The starting design is an 88-residue minibinder that lays its second and third helices, and the loop after them, across helices and loops of its target, 6,7-dimethyl-8-ribityllumazine synthase from Pseudomonadota.

Target sequence: MTGIKTIEGMMTPNDGRYAIVVTRWNAYVVESLVEGAIDSLKRHGVKEDQLTIIRCPGAFELPLVVKKVAASGKYDAIIALGAVIRGGTPHFEFVAGECTKGMSSVMMEKEIPVSFGVLTVDTIEQAIERAGTKMGNKGEEAALAAFEMVSLLKNLES

Starting binder sequence: MLEEAKKLAKKYKEEVKKSDKKSLLIHNLLKELYEMLPKEYFHEISKRLDKFFKENDLFQAPGFDLKTSIDIINVVLETLDEIEEAMQ

The predicted pose of the binder on its target:
């Protein structure tokens, strides 16, 4: 696409401050998402002192925590990580829907990137597929999206 | 391949005794089995684990203690033994 002005986020190191807000339930999957997120950011030059981990109970609580984190003004992006598995989560569709809607609302209200690394699946197999195997690592994908968005928003201001 | 999978599960069974990160070890076991085994075999393992998790309220657990970690690995081993017997 030569000749067309393109503004995009860069995958080069930046001074972004990242909040990783992570649920406690389904730790055997969620901890792999956290490791994937941290590893991918470090490979792009993010230092540990740029990262903060904030833990909360489950996906239903995520929007409130994310809102408080966004309102603090301490971070340039929020990476939300969690897992909702149908077999063990009462009112699965309600929990998953309210989680997504609430985080989207915070992102627009506070104008801060909130990346969605929350698995919503039916089975352990589906969770494993998205936590570092066949379908990649959702935590890595969410972290890299946040990383790119921090750069993009800065470039939009210049 | 079944023999390699059983050896792997037995290795993780010993590792969970030595580590505070038992949930991560369980994840790594399942990840390696997913990559090692035919999809049909892993699907059977996953199905039995889904049942075990539901029956023991493990989908809402923040982590696994030693007994639970061992029980999960034993479900894997028992499933592998049953698959092997069905092949004979």

The binder's second helix reaches from target Tyr28 to Thr133. Its third helix runs along target Ile124, Glu125 and Glu129, and its loop sets Phe59 against target Ile85 and Ile124. All structures and binding outcomes here come from computation, and none has been measured. Each variant edits the current lead, the best binder so far.

The first variant is F42H+K54P+A61L+F64R. Binder Phe42 rests on target Glu125 and Phe64 on target Tyr28, while Lys54 and Ala61 only graze the surface. Is this variant worse at binding than the starting design?

Prediction: Yes, far worse, and no reliable bound arrangement emerges. Proline may disrupt the third helix, and replacing the phenylalanines may cost nonpolar contact, but the effects cannot be separated.

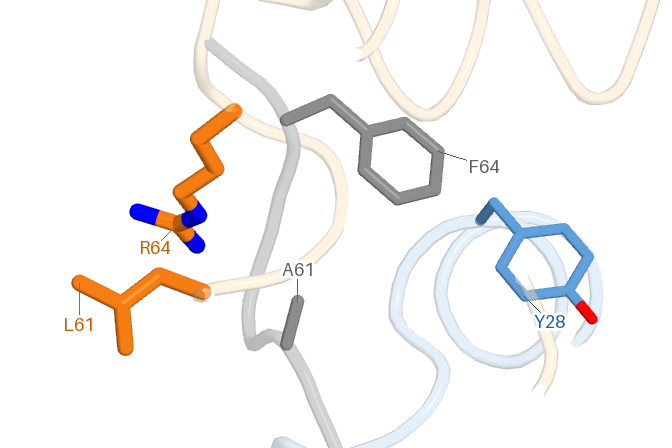
F64R and A61L are laid onto the starting pose with target Tyr28, old side chains in gray, new ones in orange and target residues in blue. Throughout, dashed lines are the polar contacts of just the one model drawn; some don't hold up in repeat predictions, and the text doesn't count them.

Binder Lys31 touches target Thr133 and hydrogen-bonds to the Gly132 backbone; binder Gln60 touches target Trp25 and bonds to the Gly88 backbone. Does K31L+Q60M leave binding intact?

Prediction: Yes, essentially untouched, and the current lead stays. The hydrogen bonds go, but leucine lies against target Gly132 and Thr133, and methionine against Trp25. Those bonds may add little, or nonpolar contact may compensate.

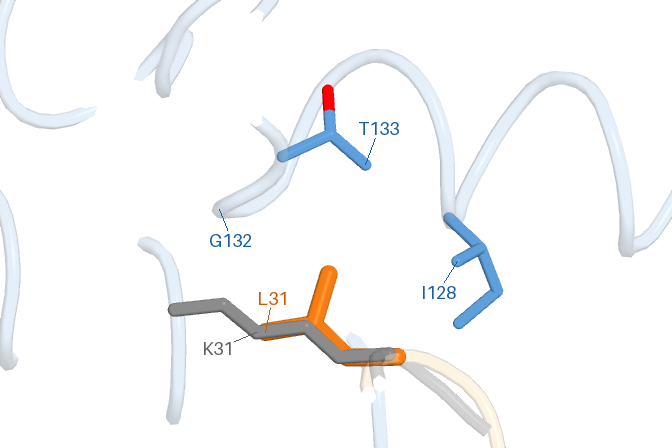
K31L is shown with target Ile128, Gly132 and Thr133.

Binder Tyr34 spreads over target Ile128, Glu129, Thr133 and Lys134, hydrogen-bonding to Glu129. Is binding preserved in the Y34K variant?

Prediction: No, it's reduced. Lysine forms a salt bridge with target Glu129 but gives up the other neighbors. A charge pair apparently cannot replace the ring's broad coverage.

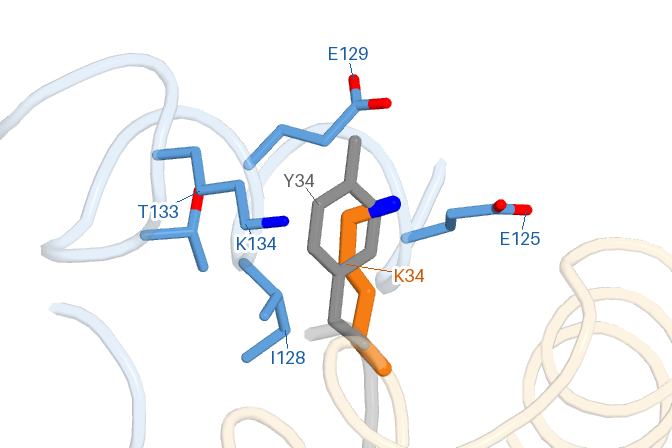
Y34K is shown with target Ile128, Glu129, Thr133 and Lys134.

Binder Leu24 leans on target Glu35, and binder Ala61 skims the target from Arg24 to Ala27. Is the L24M+A61F variant worse at binding than the current lead?

Prediction: No, it is equivalent, and is not kept. Methionine extends to target Glu31 and Ser32, and binder Phe61 makes a backbone-to-backbone hydrogen bond with target Asn26. Extra contacts need not bring a gain.

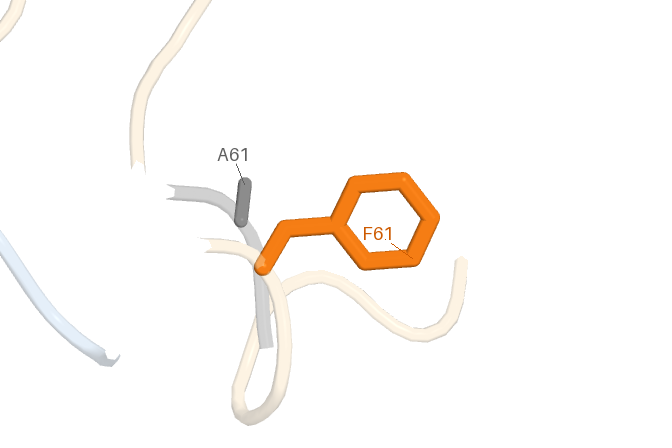
A61F is shown with no target residue near enough to draw.

Binder Ser23 sits against target Ala27 and Tyr28. Does S23D leave binding intact?

Prediction: Yes, and it improves it, so this becomes the current lead. Aspartate keeps those contacts and hydrogen-bonds to the backbone of target Tyr28, a residue that binder Leu30 now also touches. A carboxylate plausibly suits this spot because backbone NH groups are exposed where a target helix begins.

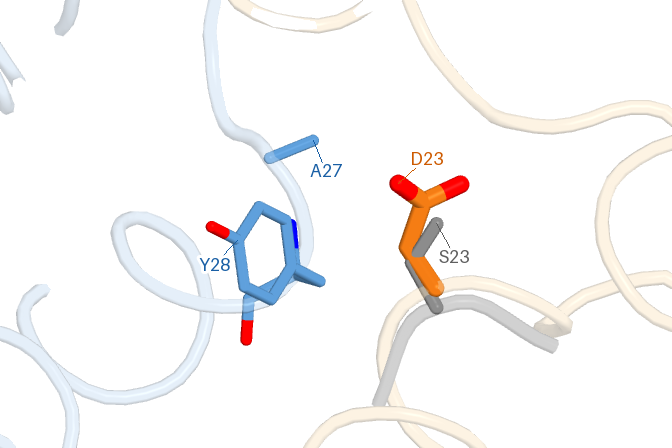
S23D is shown with target Ala27 and Tyr28.

In the binder's third helix, Asp50 contacts target Thr123 and Ile124 and bonds to the latter's backbone. In its loop, Pro62 meets target Arg24. Is binding preserved in the D50E+P62G variant?

Prediction: Preserved and improved, and both edits carry forward. Glutamate keeps aspartate's contacts, while glycine only brushes the target. Binder Glu35 gains a bond to the target Lys134 backbone, though binder Asp23 loses its bond and Tyr34 some contact. Longer reach or a freer loop may ease the fit, but neither edit can be credited alone.

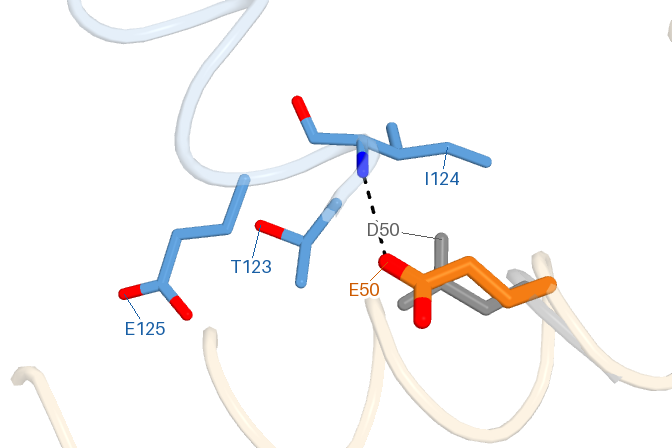
D50E is shown with target Thr123, Ile124 and Glu125.

Binder Ile26 has no lasting contact with the target, and Leu49 scarcely reaches target Ile124. Is the I26M+L49F variant worse at binding than the current lead?

Prediction: Yes, far worse. Both new side chains make only glancing contact, while binder Glu35, Ser46 and Phe59 lose interactions. The direct contacts do not explain the drop; the binder's own helix packing may be disturbed.

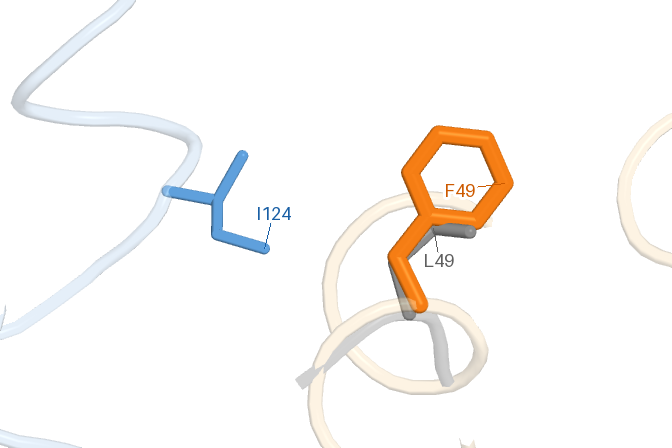
L49F is shown with target Ile124.

Phe59, in the binder's loop, nestles among target Ile85, Gly88 and Ile124. Does F59L leave binding intact?

Prediction: No, it severely impairs binding. Leucine retains target Gly88 but loses the isoleucines. Being hydrophobic seems insufficient here, probably because spanning this patch takes the ring's size and shape.

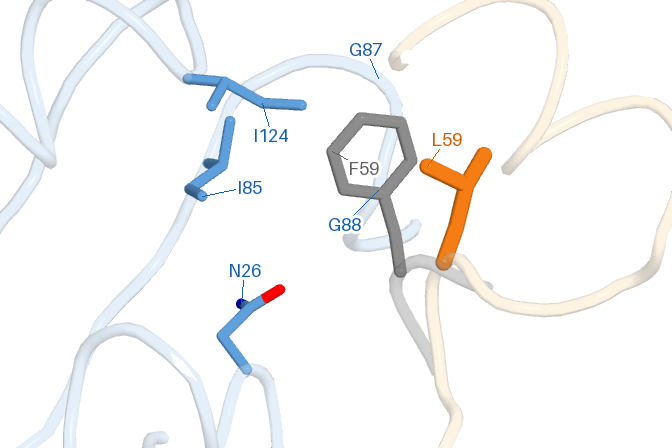
F59L is shown with target Ile85, Gly88 and Ile124.

Now take H27I+K39H+F53R+A61M. Binder His27 contacts target Tyr28, Ser32 and Ala131, and Lys39 forms salt bridges with target Glu125 and Glu129. Binder Phe53 lies against target Tyr28 and Ile124, while Ala61 is peripheral. Is binding preserved?

Prediction: No, it's greatly reduced. Isoleucine meets target Val29 but cannot bond to Ala131, histidine offers only a hydrogen bond to target Glu125, and arginine and methionine hardly engage. Lost salt bridges and aromatic contact are plausible causes, though neither is isolated.

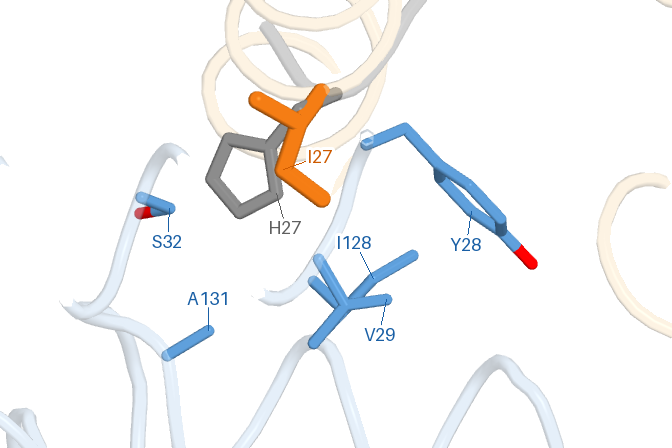
H27I is shown with target Tyr28, Val29, Ser32 and Ala131.

Lys54, in the binder's third helix, just brushes target Gly87. Is the K54R variant worse at binding than the current lead?

Prediction: No, it is equivalent, and lysine stays. Arginine keeps the same charge and faint contact, so the target probably sees little difference.

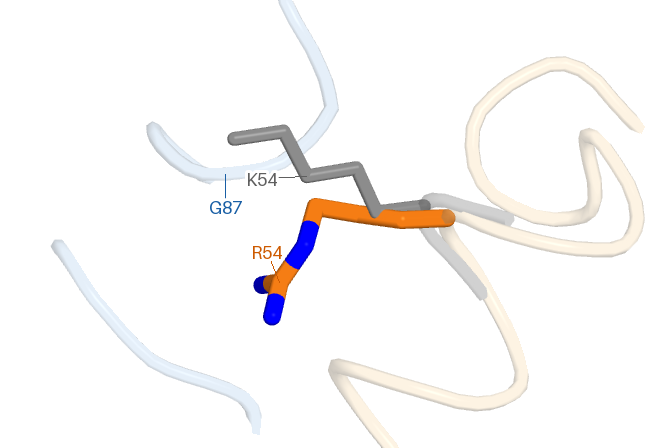
K54R is shown with target Gly87.

Leu30, in the binder's second helix, bridges target Tyr28 and Ile128. Does L30I leave binding intact?

Prediction: No, it sharply impairs binding. Isoleucine touches the same residues, yet binder Ser46 loses its hold on target Glu125, and binder Glu35 its bond to target Lys134. Branching nearer the backbone may shift how the helices sit, even with side-chain size unchanged.

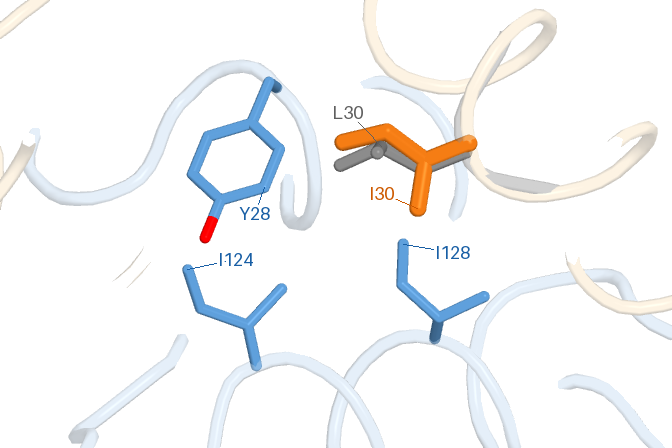
L30I is shown with target Tyr28, Ile124 and Ile128.

Binder Asp23 adjoins target Ala27 and Tyr28, and Glu50 holds target Thr123 and Ile124. Is binding preserved when D23S+E50D restores their starting identities?

Prediction: No, it's reduced. Both shorter residues keep the same partners, so local contacts do not explain the result. Binder Glu35 loses its bond to target Lys134 while the binder's loop gains bonds to target Asn26, suggesting a subtle change in seating.

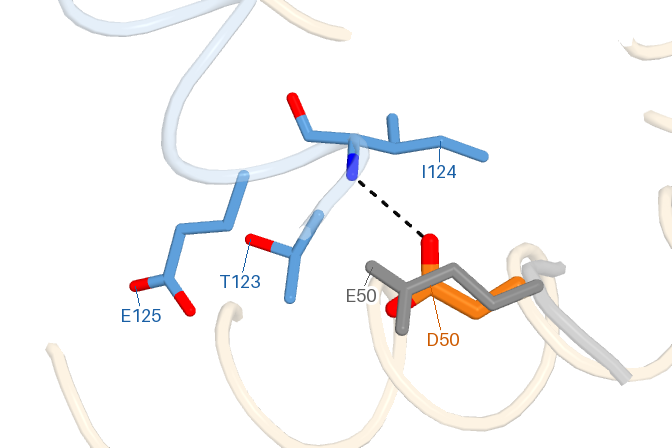
E50D is shown with target Thr123, Ile124 and Glu125.

D23S+K39F alters binder Asp23, beside target Ala27 and Tyr28, and binder Lys39, paired with target Glu125 and Glu129. Is this variant worse at binding than the current lead?

Prediction: Yes, far worse. Serine keeps its neighbors, but phenylalanine finds no stable contact. Removing a positive charge from this acidic patch is a likely cost, although D23S may contribute too.

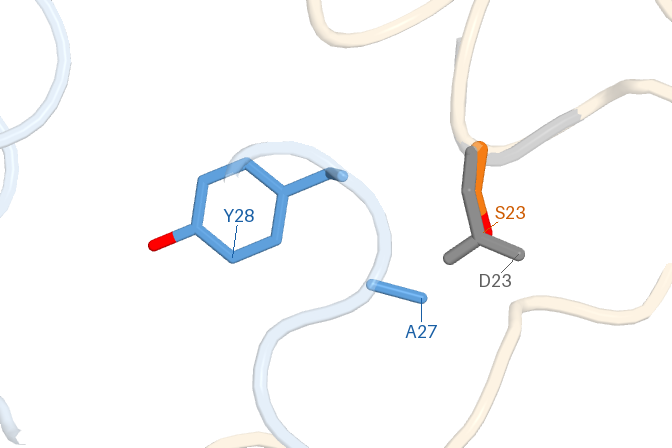
D23S is shown with target Ala27 and Tyr28.

Binder Leu24 touches target Glu35, His43 hydrogen-bonds to target Glu125, Gln60 rests on target Trp25, and Ala61 skims the same target loop. Does L24E+H43S+Q60E+A61M leave binding intact?

Prediction: Yes, and it improves it, so all four edits enter the current lead. Binder Ser43 and Glu60 keep their predecessors' contacts, and Met61 bonds backbone to backbone with target Asn26. Binder Glu24 sits near target Glu35, which should be repulsive. The source of the gain is unclear, since the same backbone bond came without benefit in L24M+A61F.

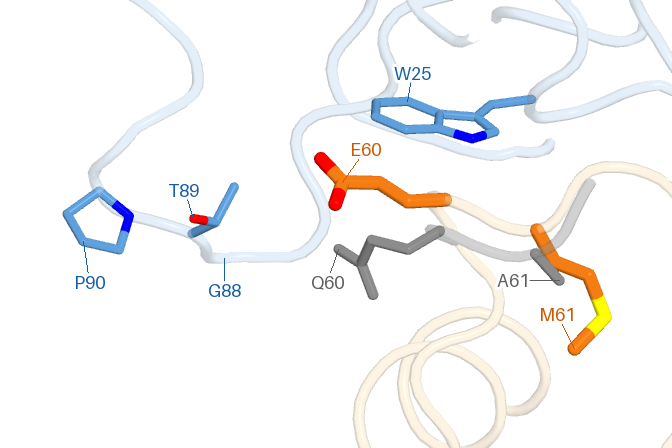
A61M and Q60E are shown with target Trp25, Gly88, Thr89 and Pro90.

Binder His27 lies against target Tyr28 and Ser32 and hydrogen-bonds to the Ala131 backbone. Is binding preserved with H27I alone?

Prediction: Yes, essentially preserved, though the edit is not kept. Isoleucine meets target Tyr28, Val29 and Ile128, while binder Lys31 switches from target Gly132 to bond with Ser32 and Ala131, apparently compensating. This suggests that the other edits drove the loss in H27I+K39H+F53R+A61M, although the background differs.

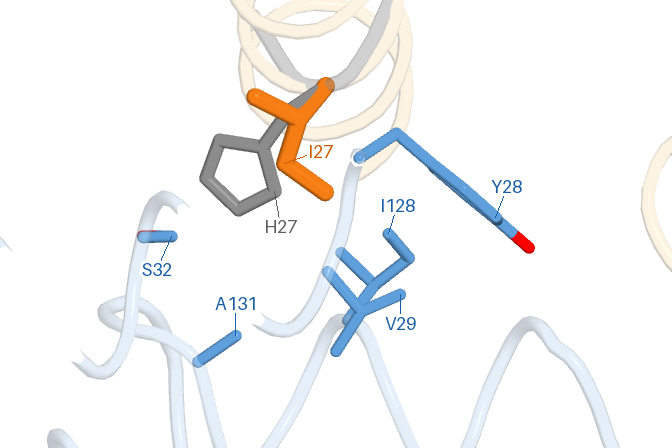
H27I is shown with target Tyr28, Val29, Ser32, Ile128 and Ala131.

Binder Glu35 now only grazes target Thr133 and Lys134, and binder Phe42 covers target Glu125. Is the E35R+F42H variant worse at binding than the current lead?

Prediction: Yes, it is worse. Arginine makes no persistent contact, while histidine still meets target Glu125. Binder His27 gains contacts, but Lys31 lets go of target Gly132 and Tyr34 of target Thr133. A looser fit along that loop, from either edit, may be responsible.

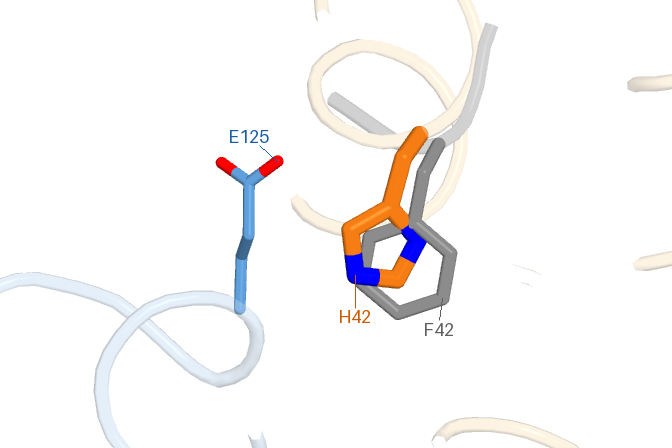
F42H is shown with target Glu125.

Consider E35D+E50D+K54E+G62P. Binder Glu50 engages target Thr123 and Ile124, whereas binder Glu35, Lys54 and Gly62 touch the target only lightly. Does this combination leave binding intact?

Prediction: No, it impairs binding. Binder Asp50 keeps the backbone bond to target Ile124 but no longer fits snugly against it. Binder Asp35 stays marginal, Glu54 disengages, and Pro62 meets target Trp25. Undoing the earlier D50E+P62G pair may explain the loss, but the other edits could share in it.

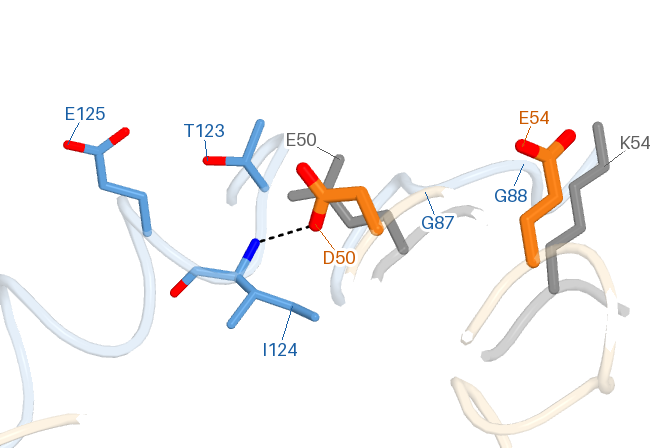
E50D and K54E are shown with target Gly87, Thr123 and Ile124.

Binder Glu50 lies beside target Thr123 and bonds to the Ile124 backbone, and binder Phe64 leans on target Tyr28. Is binding preserved in the E50Y+F64L variant?

Prediction: No, it's reduced. The new tyrosine turns to target Arg86 and bonds to its backbone, while leucine scarcely reaches target Tyr28. Losing either the carboxylate at the start of a target helix or the aromatic contact could account for this.

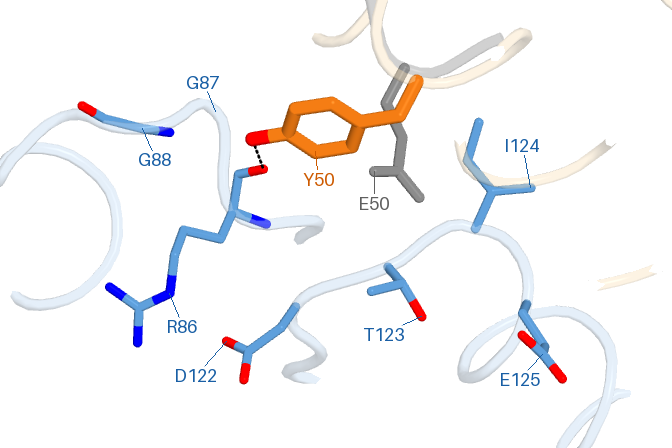
E50Y is shown with target Arg86, Thr123 and Ile124.

The best design overall is S23D+L24E+H43S+D50E+Q60E+A61M+P62G. It is predicted to bind far better than the start, with a confidently modelled interface.

Final binder sequence: MLEEAKKLAKKYKEEVKKSDKKDELIHNLLKELYEMLPKEYFSEISKRLEKFFKENDLFEMGGFDLKTSIDIINVVLETLDEIEEAMQ

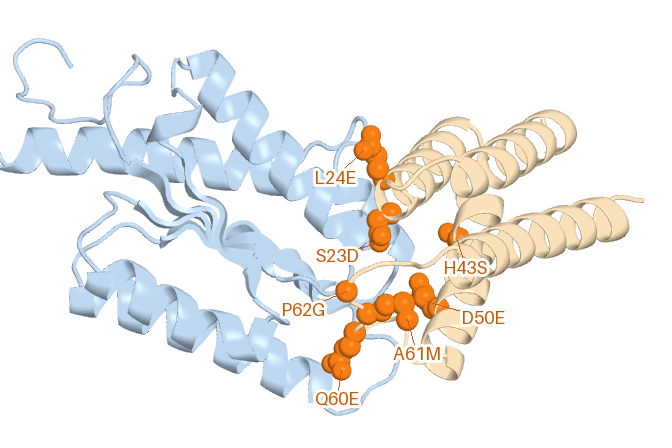
The final complex has the target in pale blue and the binder in pale orange, with side chains that differ from the start as orange spheres.

So what does this target want from a binder? The predictions favor closely fitted nonpolar side chains over target Tyr28, Ile85, Ile124 and Ile128. Binder Leu30 and Phe59 have the clearest support, with Phe53 and Phe64 backed only by combined edits. Around target Glu125 and Glu129, they favor a broad ring at binder Tyr34 and, less certainly, a positive Lys39 and an aromatic Phe42, with Ser43 and Ser46 supplying hydrogen bonds.

They also favor acidic side chains where target helices begin: binder Asp23, which helps on its own, and Glu50, which helps in company with Gly62. Binder positions 24, 27, 31, 43, 60 and 61 tolerate changes of chemistry and look like the places to explore. The predictions argue against shrinking binder Phe59, putting isoleucine at 30, trading Tyr34 for lysine, removing the charge at 39, or reshaping 26 and 49 together, however remote from the target those two seem.